Mutating a minibinder against Phytoplasma thymidylate kinase

The starting design was a 66-residue minibinder that laid its fourth strand alongside a strand of Phytoplasma thymidylate kinase and rested its helix against a neighboring target helix. All structures and binding outcomes here were computed, not measured.

Target sequence: MKLIVFEGLDGSGKTTLIQKVRKQLEKQGQEVITLQGLGSSSIGQPLRDIFLTNAQLKPLTRYLLSFANMQQIQEEEIKPHLETNKIILIDRWLGSNFAYQAYPRNIDKNYQLFNLLNKQFIKPDMTLFISKSNHNEV

Starting binder: MRTSDDIETIDEGDYLVIGWRDSKGKKRYRRLPMRQEGKNLILAVPVGEFAAEMLALLILKRLRSQ

The two are predicted to dock like this:
């Protein structure tokens, strides 16, 4: 199994790119699974609602919930494919968690919690970082 | 059909130049607004269908070289 992570600020642009890449990989004979880092697990919808509708969530609470969400996705949607030749394309993974939840809010400053929890997660084979274009599409 | 073996890449820093041969065997090049950093790629969106094909072939090429 190969895990490819897509990171960036806007999910709408990432979602379109992921689908285009999936289609082309399938044309090359690859078996491809697409996942969303918030919403793909059996508890994804309740977690998404907590994240999006609760401004009073404290930074550490939000950070820990992100890890819990990713762990559920890993158990339910990633680990079943470990011994396959499938390619998994996922919209955000562990890197987003630190970048969006910890660093801007001055939590986990020495990476202790991140480093401990990171050991529990499958490492991506590749990460694509999506940046804003200053040029027309080619 | 093109495969990951049919493309070449030239790293120009803020751009990645992708080369391929067209159906007539002519060598073609396109500059894509993407950077390589280790096993990671940094790219701009949106991406057209041809650029998405080139990206998929590049992904497969890099996965095989790891």
């Amino acid at each position: 199994m190969k895990l490819i992570v897509f990171e960036g600020l806007d999910g709408s642009g990432k979602t379109t790119l992921i689908q285009k890449v999936r289609k082309q990989l399938e044309k090359q004979g690859q078996e491809v699974i697409t996942l969303q880092g918030l919403g793909s697990s059996s508890i994804g919808q309740p977690l998404r609602d907590i994240f999006l509708t609760n401004a009073q969530l404290k930074p550490l609470t939000r950070y820990l919930l992100s890890f819990a969400n990713m762990q559920q996705i890993q158990e339910e949607e990633i680990k079943p494919h470990l011994e396959t030749n499938k390619i998994i394309l996922i919209d955000r993974w562990l890197g987003s968690n630190f970048a969006y939840q910890a660093y801007p809010r001055n939590i986990d400053k020495n990476y202790q919690l991140f480093n401990l929890l990171n050991k529990q997660f499958i490492k991506p084979d590749m990460t694509l970082f999506i940046s804003k274009s200053n040029h027309n599409e080619v | 059909m093109r495969t990951s073996d049919d493309i070449e890449t030239i790293d120009e820093g803020d751009y990645l130049v992708i080369g391929w041969r067209d159906s007539k065997g002519k060598k073609r090049y396109r500059r894509l607004p993407m950077r390589q950093e280790g096993k990671n790629l940094i790219l701009a969106v949106p991406v057209g269908e041809f650029a998405a094909e080139m990206l998929a072939l590049l992904i497969l090429k890099r996965l095989r070289s790891q």

Binder L41 and L43 made backbone hydrogen bonds along target T127, F129 and S131. On the binder helix, L55, A56, I59 and L60 covered a largely nonpolar patch that included target V21, L25, M126 and L128. Each design below added binder mutations to the parent, meaning the best design up to that point.

With V45L and R62P, the modelled interface deteriorated. The longer strand residue kept target I130 and gained backbone bonds but left L17, while proline still touched target M126. The binder shifted, and its L43 lost packing against target L128 and I130. Proline lacks a backbone NH and may have distorted the helix end.

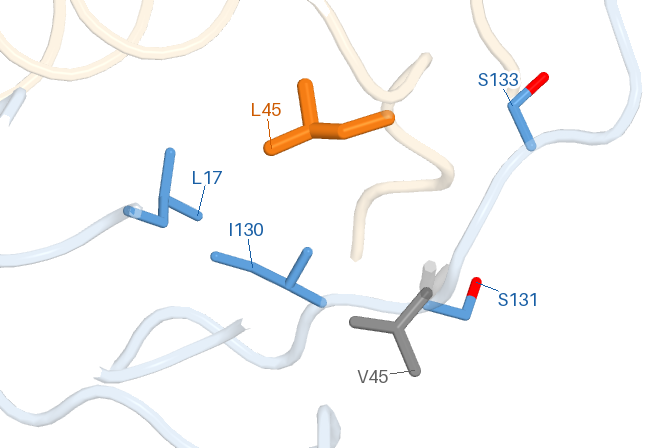
V45L with target L17, I130, S131 and S133, the old binder overlaid on the new pose (old side chain gray, new orange, target blue). Only one of the repeated predictions is pictured each time, with dashes for its possible hydrogen bonds; the text goes by what most predictions agree on, which may be fewer bonds.

The pair E53L and L55D was strongly disfavored by the calculation. In the parent, E53 lay against target Q24, and L55 against target V21 and L128. The variant could not be placed reliably, but burying a charged aspartate among nonpolar side chains was a plausible cost.

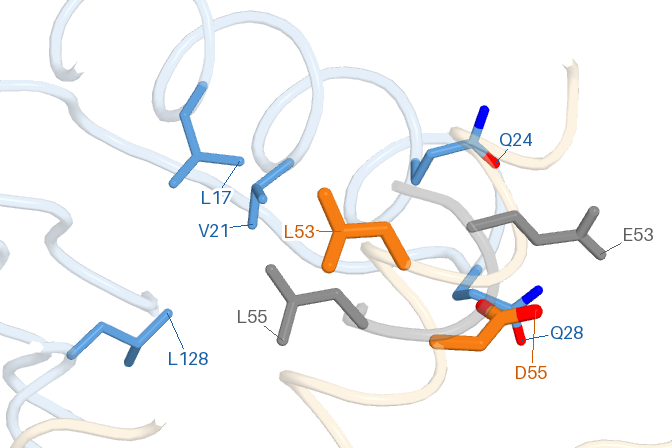
E53L and L55D overlaid on the parent's pose, with target V21, Q24 and L128.

A design carrying R2H and L32M ranked worse. Binder R2 had hydrogen-bonded through its backbone to target Q28, which histidine only grazed, and M32 made no lasting contact. Packing on target L17, L128 and I130 also thinned elsewhere, suggesting an effect beyond the mutated sites.

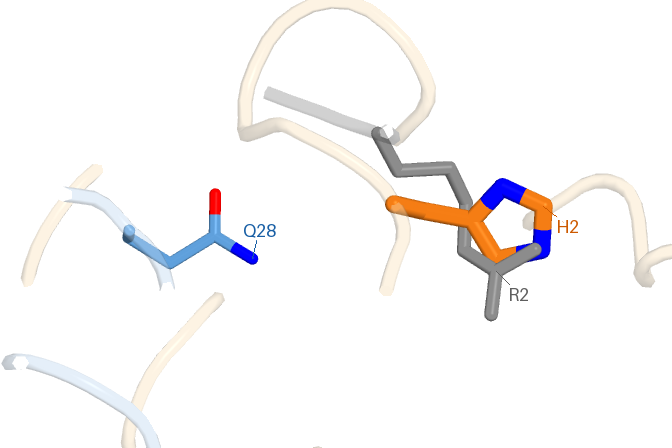
R2H beside target Q28.

With Y15H and P46N, the modelled interface improved, and both mutations were carried forward. Position 15 had no steady contact before or after. At the end of the pairing strand, position 46 moved from target E137 to H135, and binder V45 gained a backbone bond to target S131. Removing proline may have let the strand pair further, although this design did not separate the two mutations.

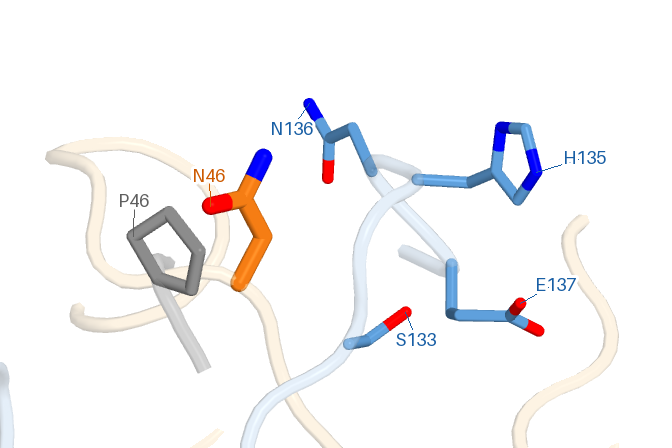
P46N with target S133, H135, N136 and E137.

P33N and K39S left the ranking essentially unchanged, and the parent was kept. Position 33 stayed out of the interface. Binder K39 had touched target D125 and shared a backbone bond with T127, whereas serine only brushed that region. A new hydrogen bond from binder N46 to the backbone of target S133 may have compensated.

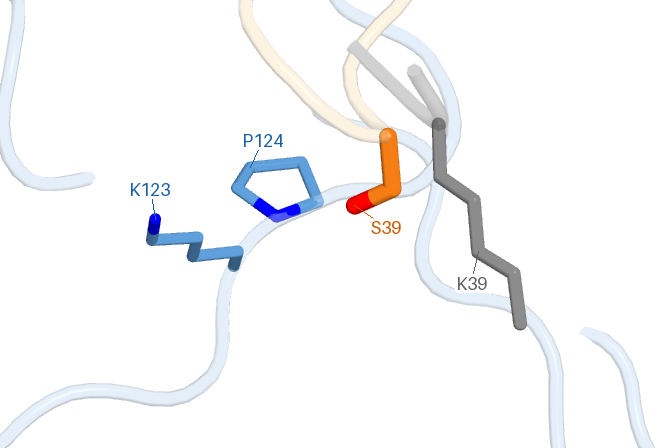
K39S with target K123 and P124, the old binder overlaid on the new pose.

Combining A56L with L57H was computed to be unfavorable. The small A56 had fitted against target Q24 and L25; leucine met V21 and Q24 instead, and H57 gave up the contact with target Q28. The pose moved, and binder A52 and E53 lost their contacts with the target helix, as though the added bulk had disturbed the fit between the helices.

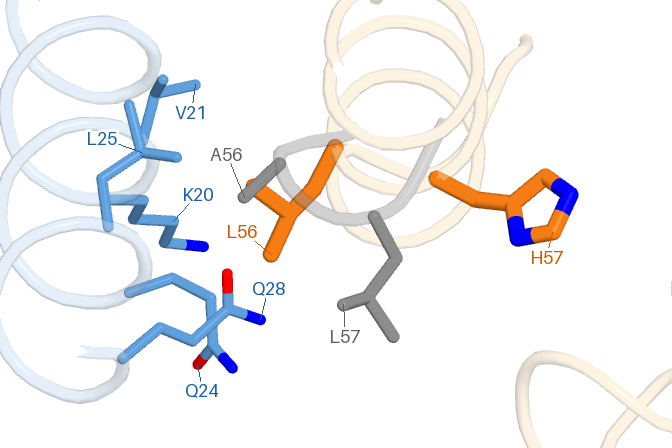
A56L and L57H with target V21, Q24, L25 and Q28.

The E49I and R62E design ranked far worse. Isoleucine removed the salt bridge between binder E49 and target K20 and offered nothing in return. E62 still lay against target M126, but the charge reversal put an acid near target D125, where repulsion may have added to the loss.

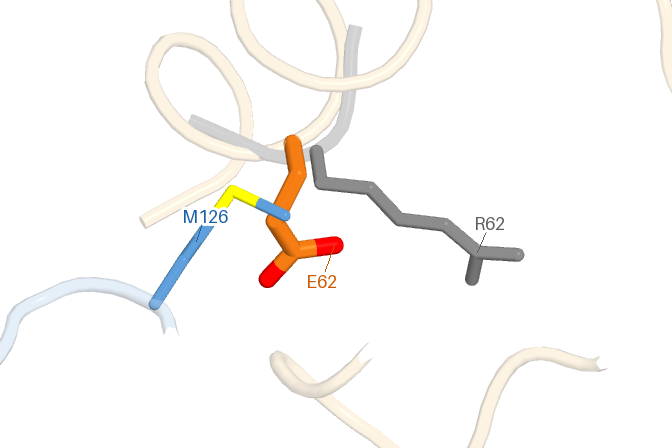
R62E beside target M126.

The calculation disfavored I42R together with R62H. Arginine retained the strand's contact with target F129, while histidine kept target M126 and added a hydrogen bond to the D125 backbone. These contacts did not explain the decline.

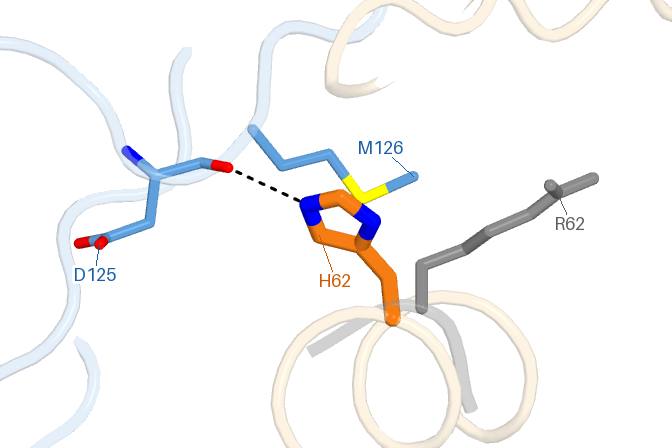
R62H with target D125 and M126.

When R2S and T3E were introduced, the modelled interface deteriorated. Both positions in the binder's N-terminal loop let go of target Q28, ending a backbone hydrogen bond and a faint contact. Binder I59 also left target M126, so the loop may have helped to seat the helix.

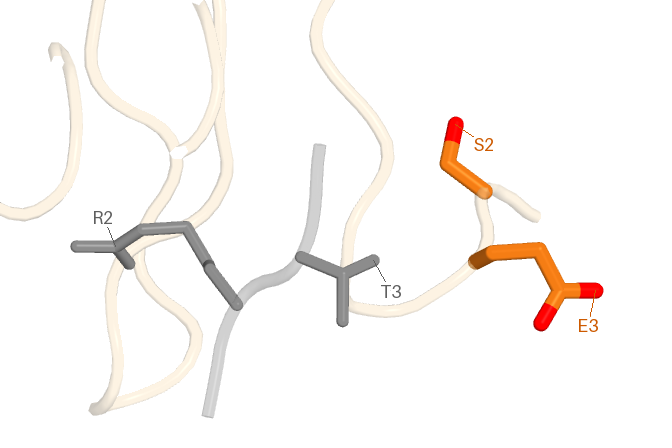
R2S and T3E, the old binder overlaid on the new pose, with no target residue near enough to draw.

L32I paired with L60Y ranked worse. Position 32 remained outside the interface. Binder L60 had nestled among target L25, Q28 and Q30, but tyrosine only skimmed the latter two, and binder L57 lost target Q28. The large, rigid ring probably fitted this spot less well than leucine.

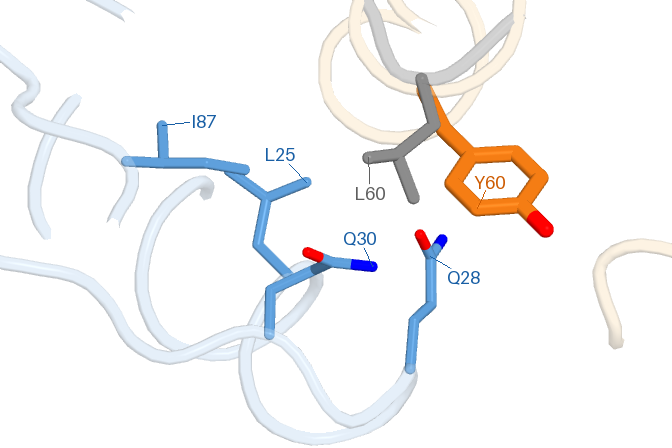
L60Y with target L25, Q28, Q30 and I87.

L55P and L60M were computed to be highly unfavorable. Methionine preserved the contacts of L60, but where binder L55 had reached target L17, V21 and L128, proline reached only V21. Proline was the likelier cause, since it both shortened a nonpolar anchor and could have disrupted the helix.

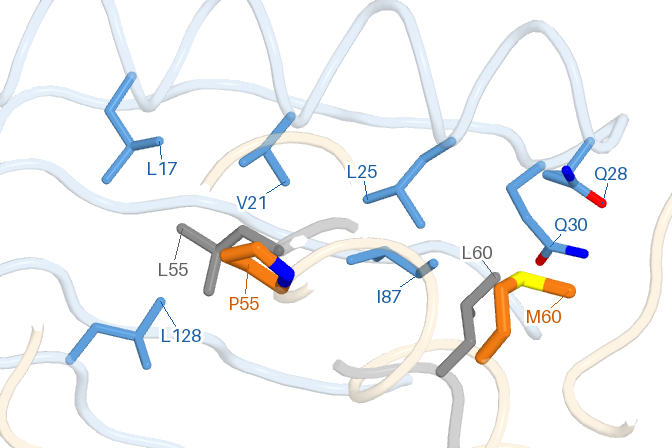
L55P and L60M with target L17, V21, L25, Q28 and L128.

M34K and N46V were favored by the calculation, and this design became the parent. Neither residue at position 34 had a steady target contact. Valine, whose branched side chain suits strands, lay against target S133 where asparagine had met H135. Binder K39, L43 and V47 gained packing on target P124, M126 and S131, respectively, although L55 lost target L128. The pairing strand may have settled more closely along its length.

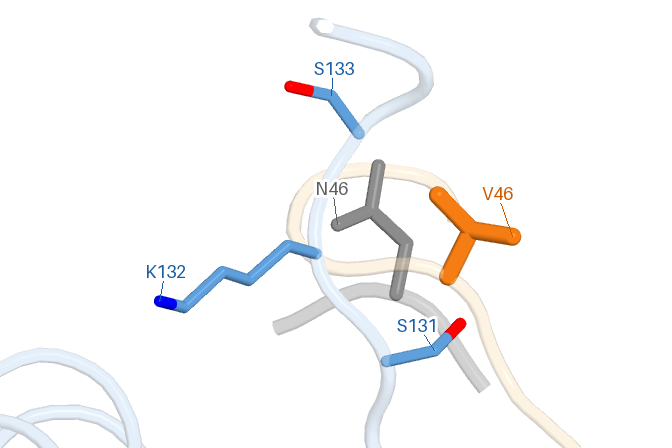
N46V with target S131, K132 and S133, the old binder overlaid on the new pose.

H15Y and V46P, both returns to starting residues, ranked about level with the parent and were not adopted. Y15 made no lasting contact, and proline exchanged packing on target S133 for a light touch on S131. This design differed from the start only by M34K, which suggested that K34 mattered despite its lack of contacts, and that H15 and V46 added little once it was present.

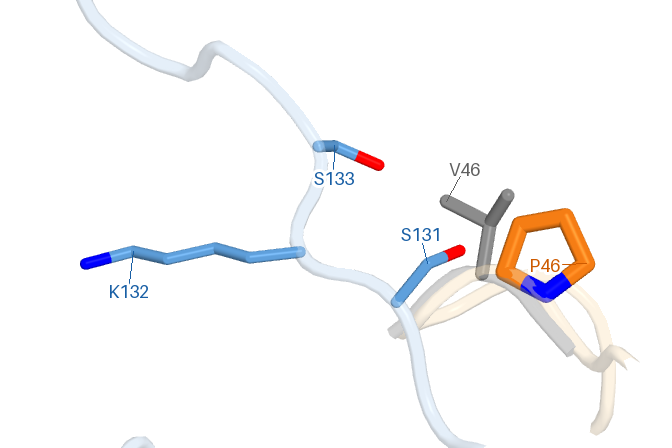
V46P with target S131, K132 and S133.

The modelled interface deteriorated with V47H and A56I. Histidine kept the backbone bond to target S131 but moved its packing from S131 and K132 to G13 and L17. Isoleucine traded target L25 for V21, as leucine had at this position, again suggesting that the gap between the helices suited a small residue.

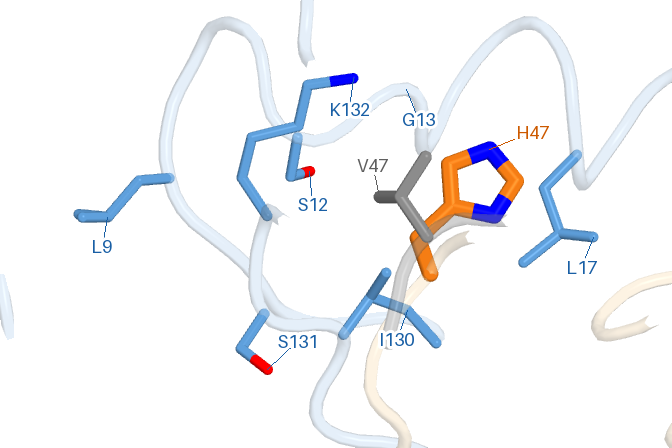
V47H with target G13, L17, S131 and K132.

A52L with L60H ranked far below the parent. Binder A52 had sat against target K20 and V21; leucine kept K20 but reached toward T16 and L17. The more polar H60 retained target L25 and Q28 but lost Q30. Binder K39 and L43 also lost packing, so changes on the helix may have unsettled the strand.

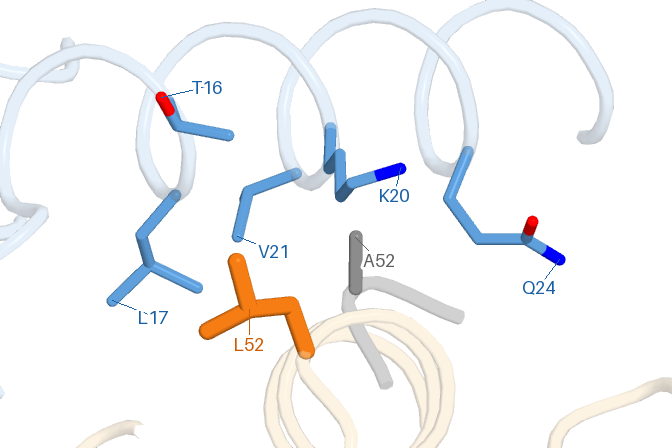
A52L with target T16, L17, K20 and V21.

The calculation strongly disfavored L43H and L57Y. Binder L43 had covered target M126 and L128 from the middle of the paired strand, and L57 had touched target Q28. No reliable pose emerged, so any explanation was tentative, but a polar histidine would be poorly matched to that nonpolar patch.

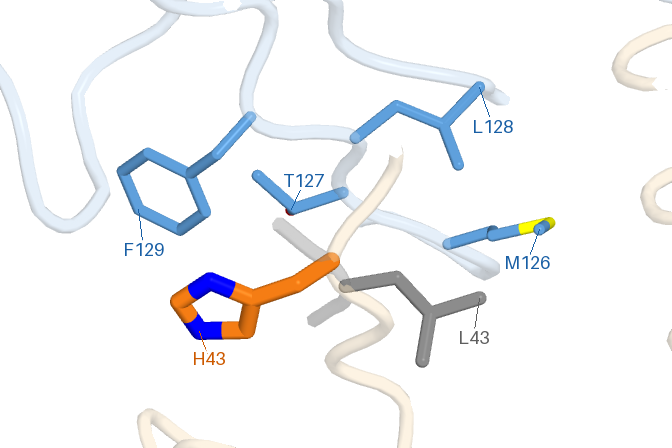
L43H with target M126, T127, L128 and F129.

Under L43F and V45A, the modelled interface deteriorated sharply. Both positions kept their backbone bonds, and phenylalanine still touched target M126 and L128. However, binder K39, V47 and L58 lost packing on target P124, S131 and M126. The ring may have crowded the interface, or alanine may have weakened the strand; intact backbone pairing alone was not enough.

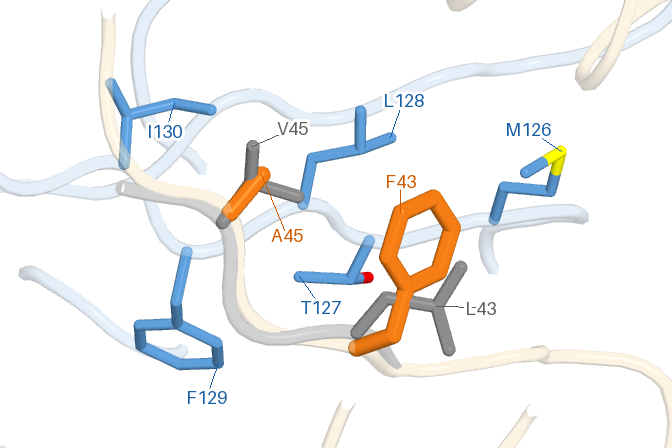
L43F and V45A with target M126, L128, F129 and I130.

K39V combined with V46T was computed to be very unfavorable. Threonine found hydrogen bonds to target H135 and N136, but valine gave up the lysine's salt bridge with target D125 and its hydrogen bond to the K123 backbone. Serine had been tolerated at position 39 in an earlier parent that lacked those interactions, so the lysine may have mattered more in this setting.

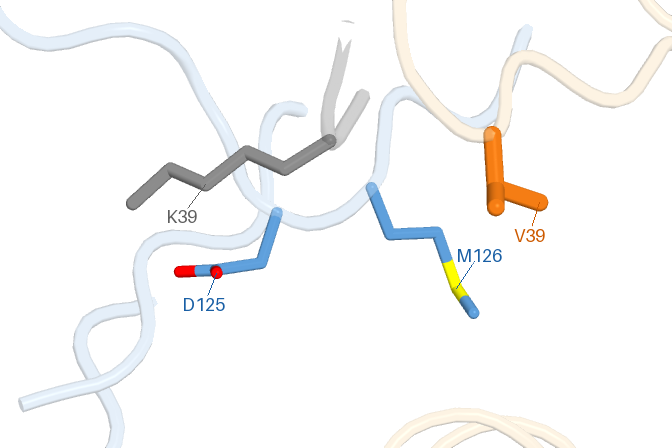
K39V with target D125 and M126, the old binder overlaid on the new pose.

The L55M and L58K design ranked much worse. In the parent, L55 touched target L17 and V21, and L58 touched target M126. The variant had no dependable pose. A more flexible residue at 55 and a charge at 58 may together have weakened the helix's nonpolar face.

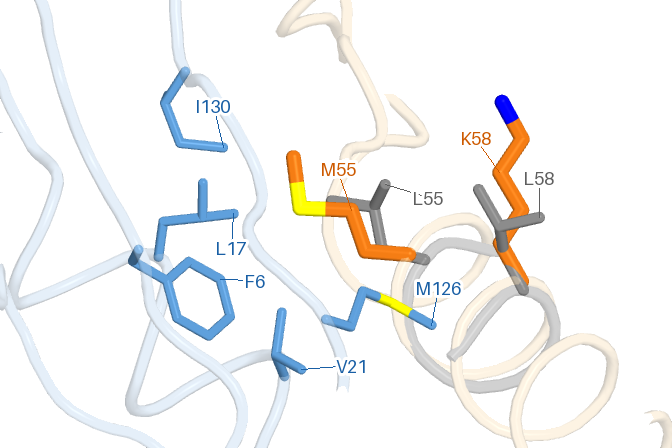
L55M and L58K with target L17, V21 and M126.

The best design overall carried Y15H, M34K and P46V, the last by way of asparagine. It ranked far better than the start, and its interface was predicted with confidence.

Final binder: MRTSDDIETIDEGDHLVIGWRDSKGKKRYRRLPKRQEGKNLILAVVVGEFAAEMLALLILKRLRSQ

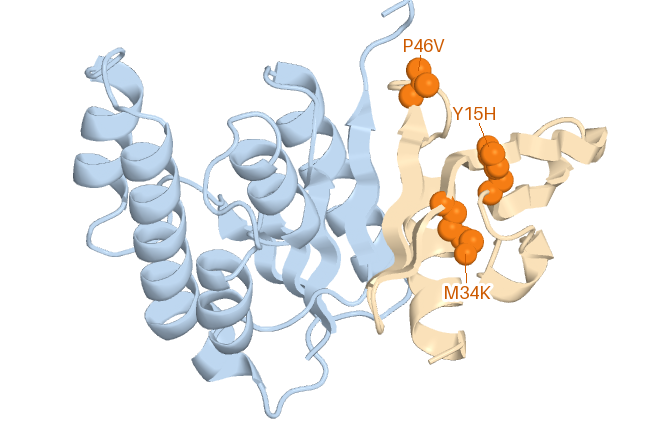
The final complex, with the target pale blue, the binder pale orange and the side chains that differ from the start as orange spheres.

The predictions favor a binder that pairs its backbone with target D125 to S131, through binder positions 41, 43, 45 and 47, and covers the adjacent nonpolar surface with a helix. They favor leucine at binder 43 over target M126 and L128, and leucines at 55 and 60 against the target helix, supported by aliphatic residues at 57, 58, 59 and 63. Small alanines suit binder 52 and 56, where the helices meet. At the edges, the preferred designs kept K39 and R62 near target D125, R2 by target Q28, and E49, which could pair with target K20. Binder position 46 accepted several side chains, while K34 appeared to help for reasons the contacts did not reveal.

Because mutations came in pairs, most of these single-residue preferences remain inferences. Within that limit, the predictions argue against proline in the binder helix, charged or polar groups on its nonpolar face, extra bulk at 52 and 56, rings at 43 and 60, and the loss of salt bridges at the rim.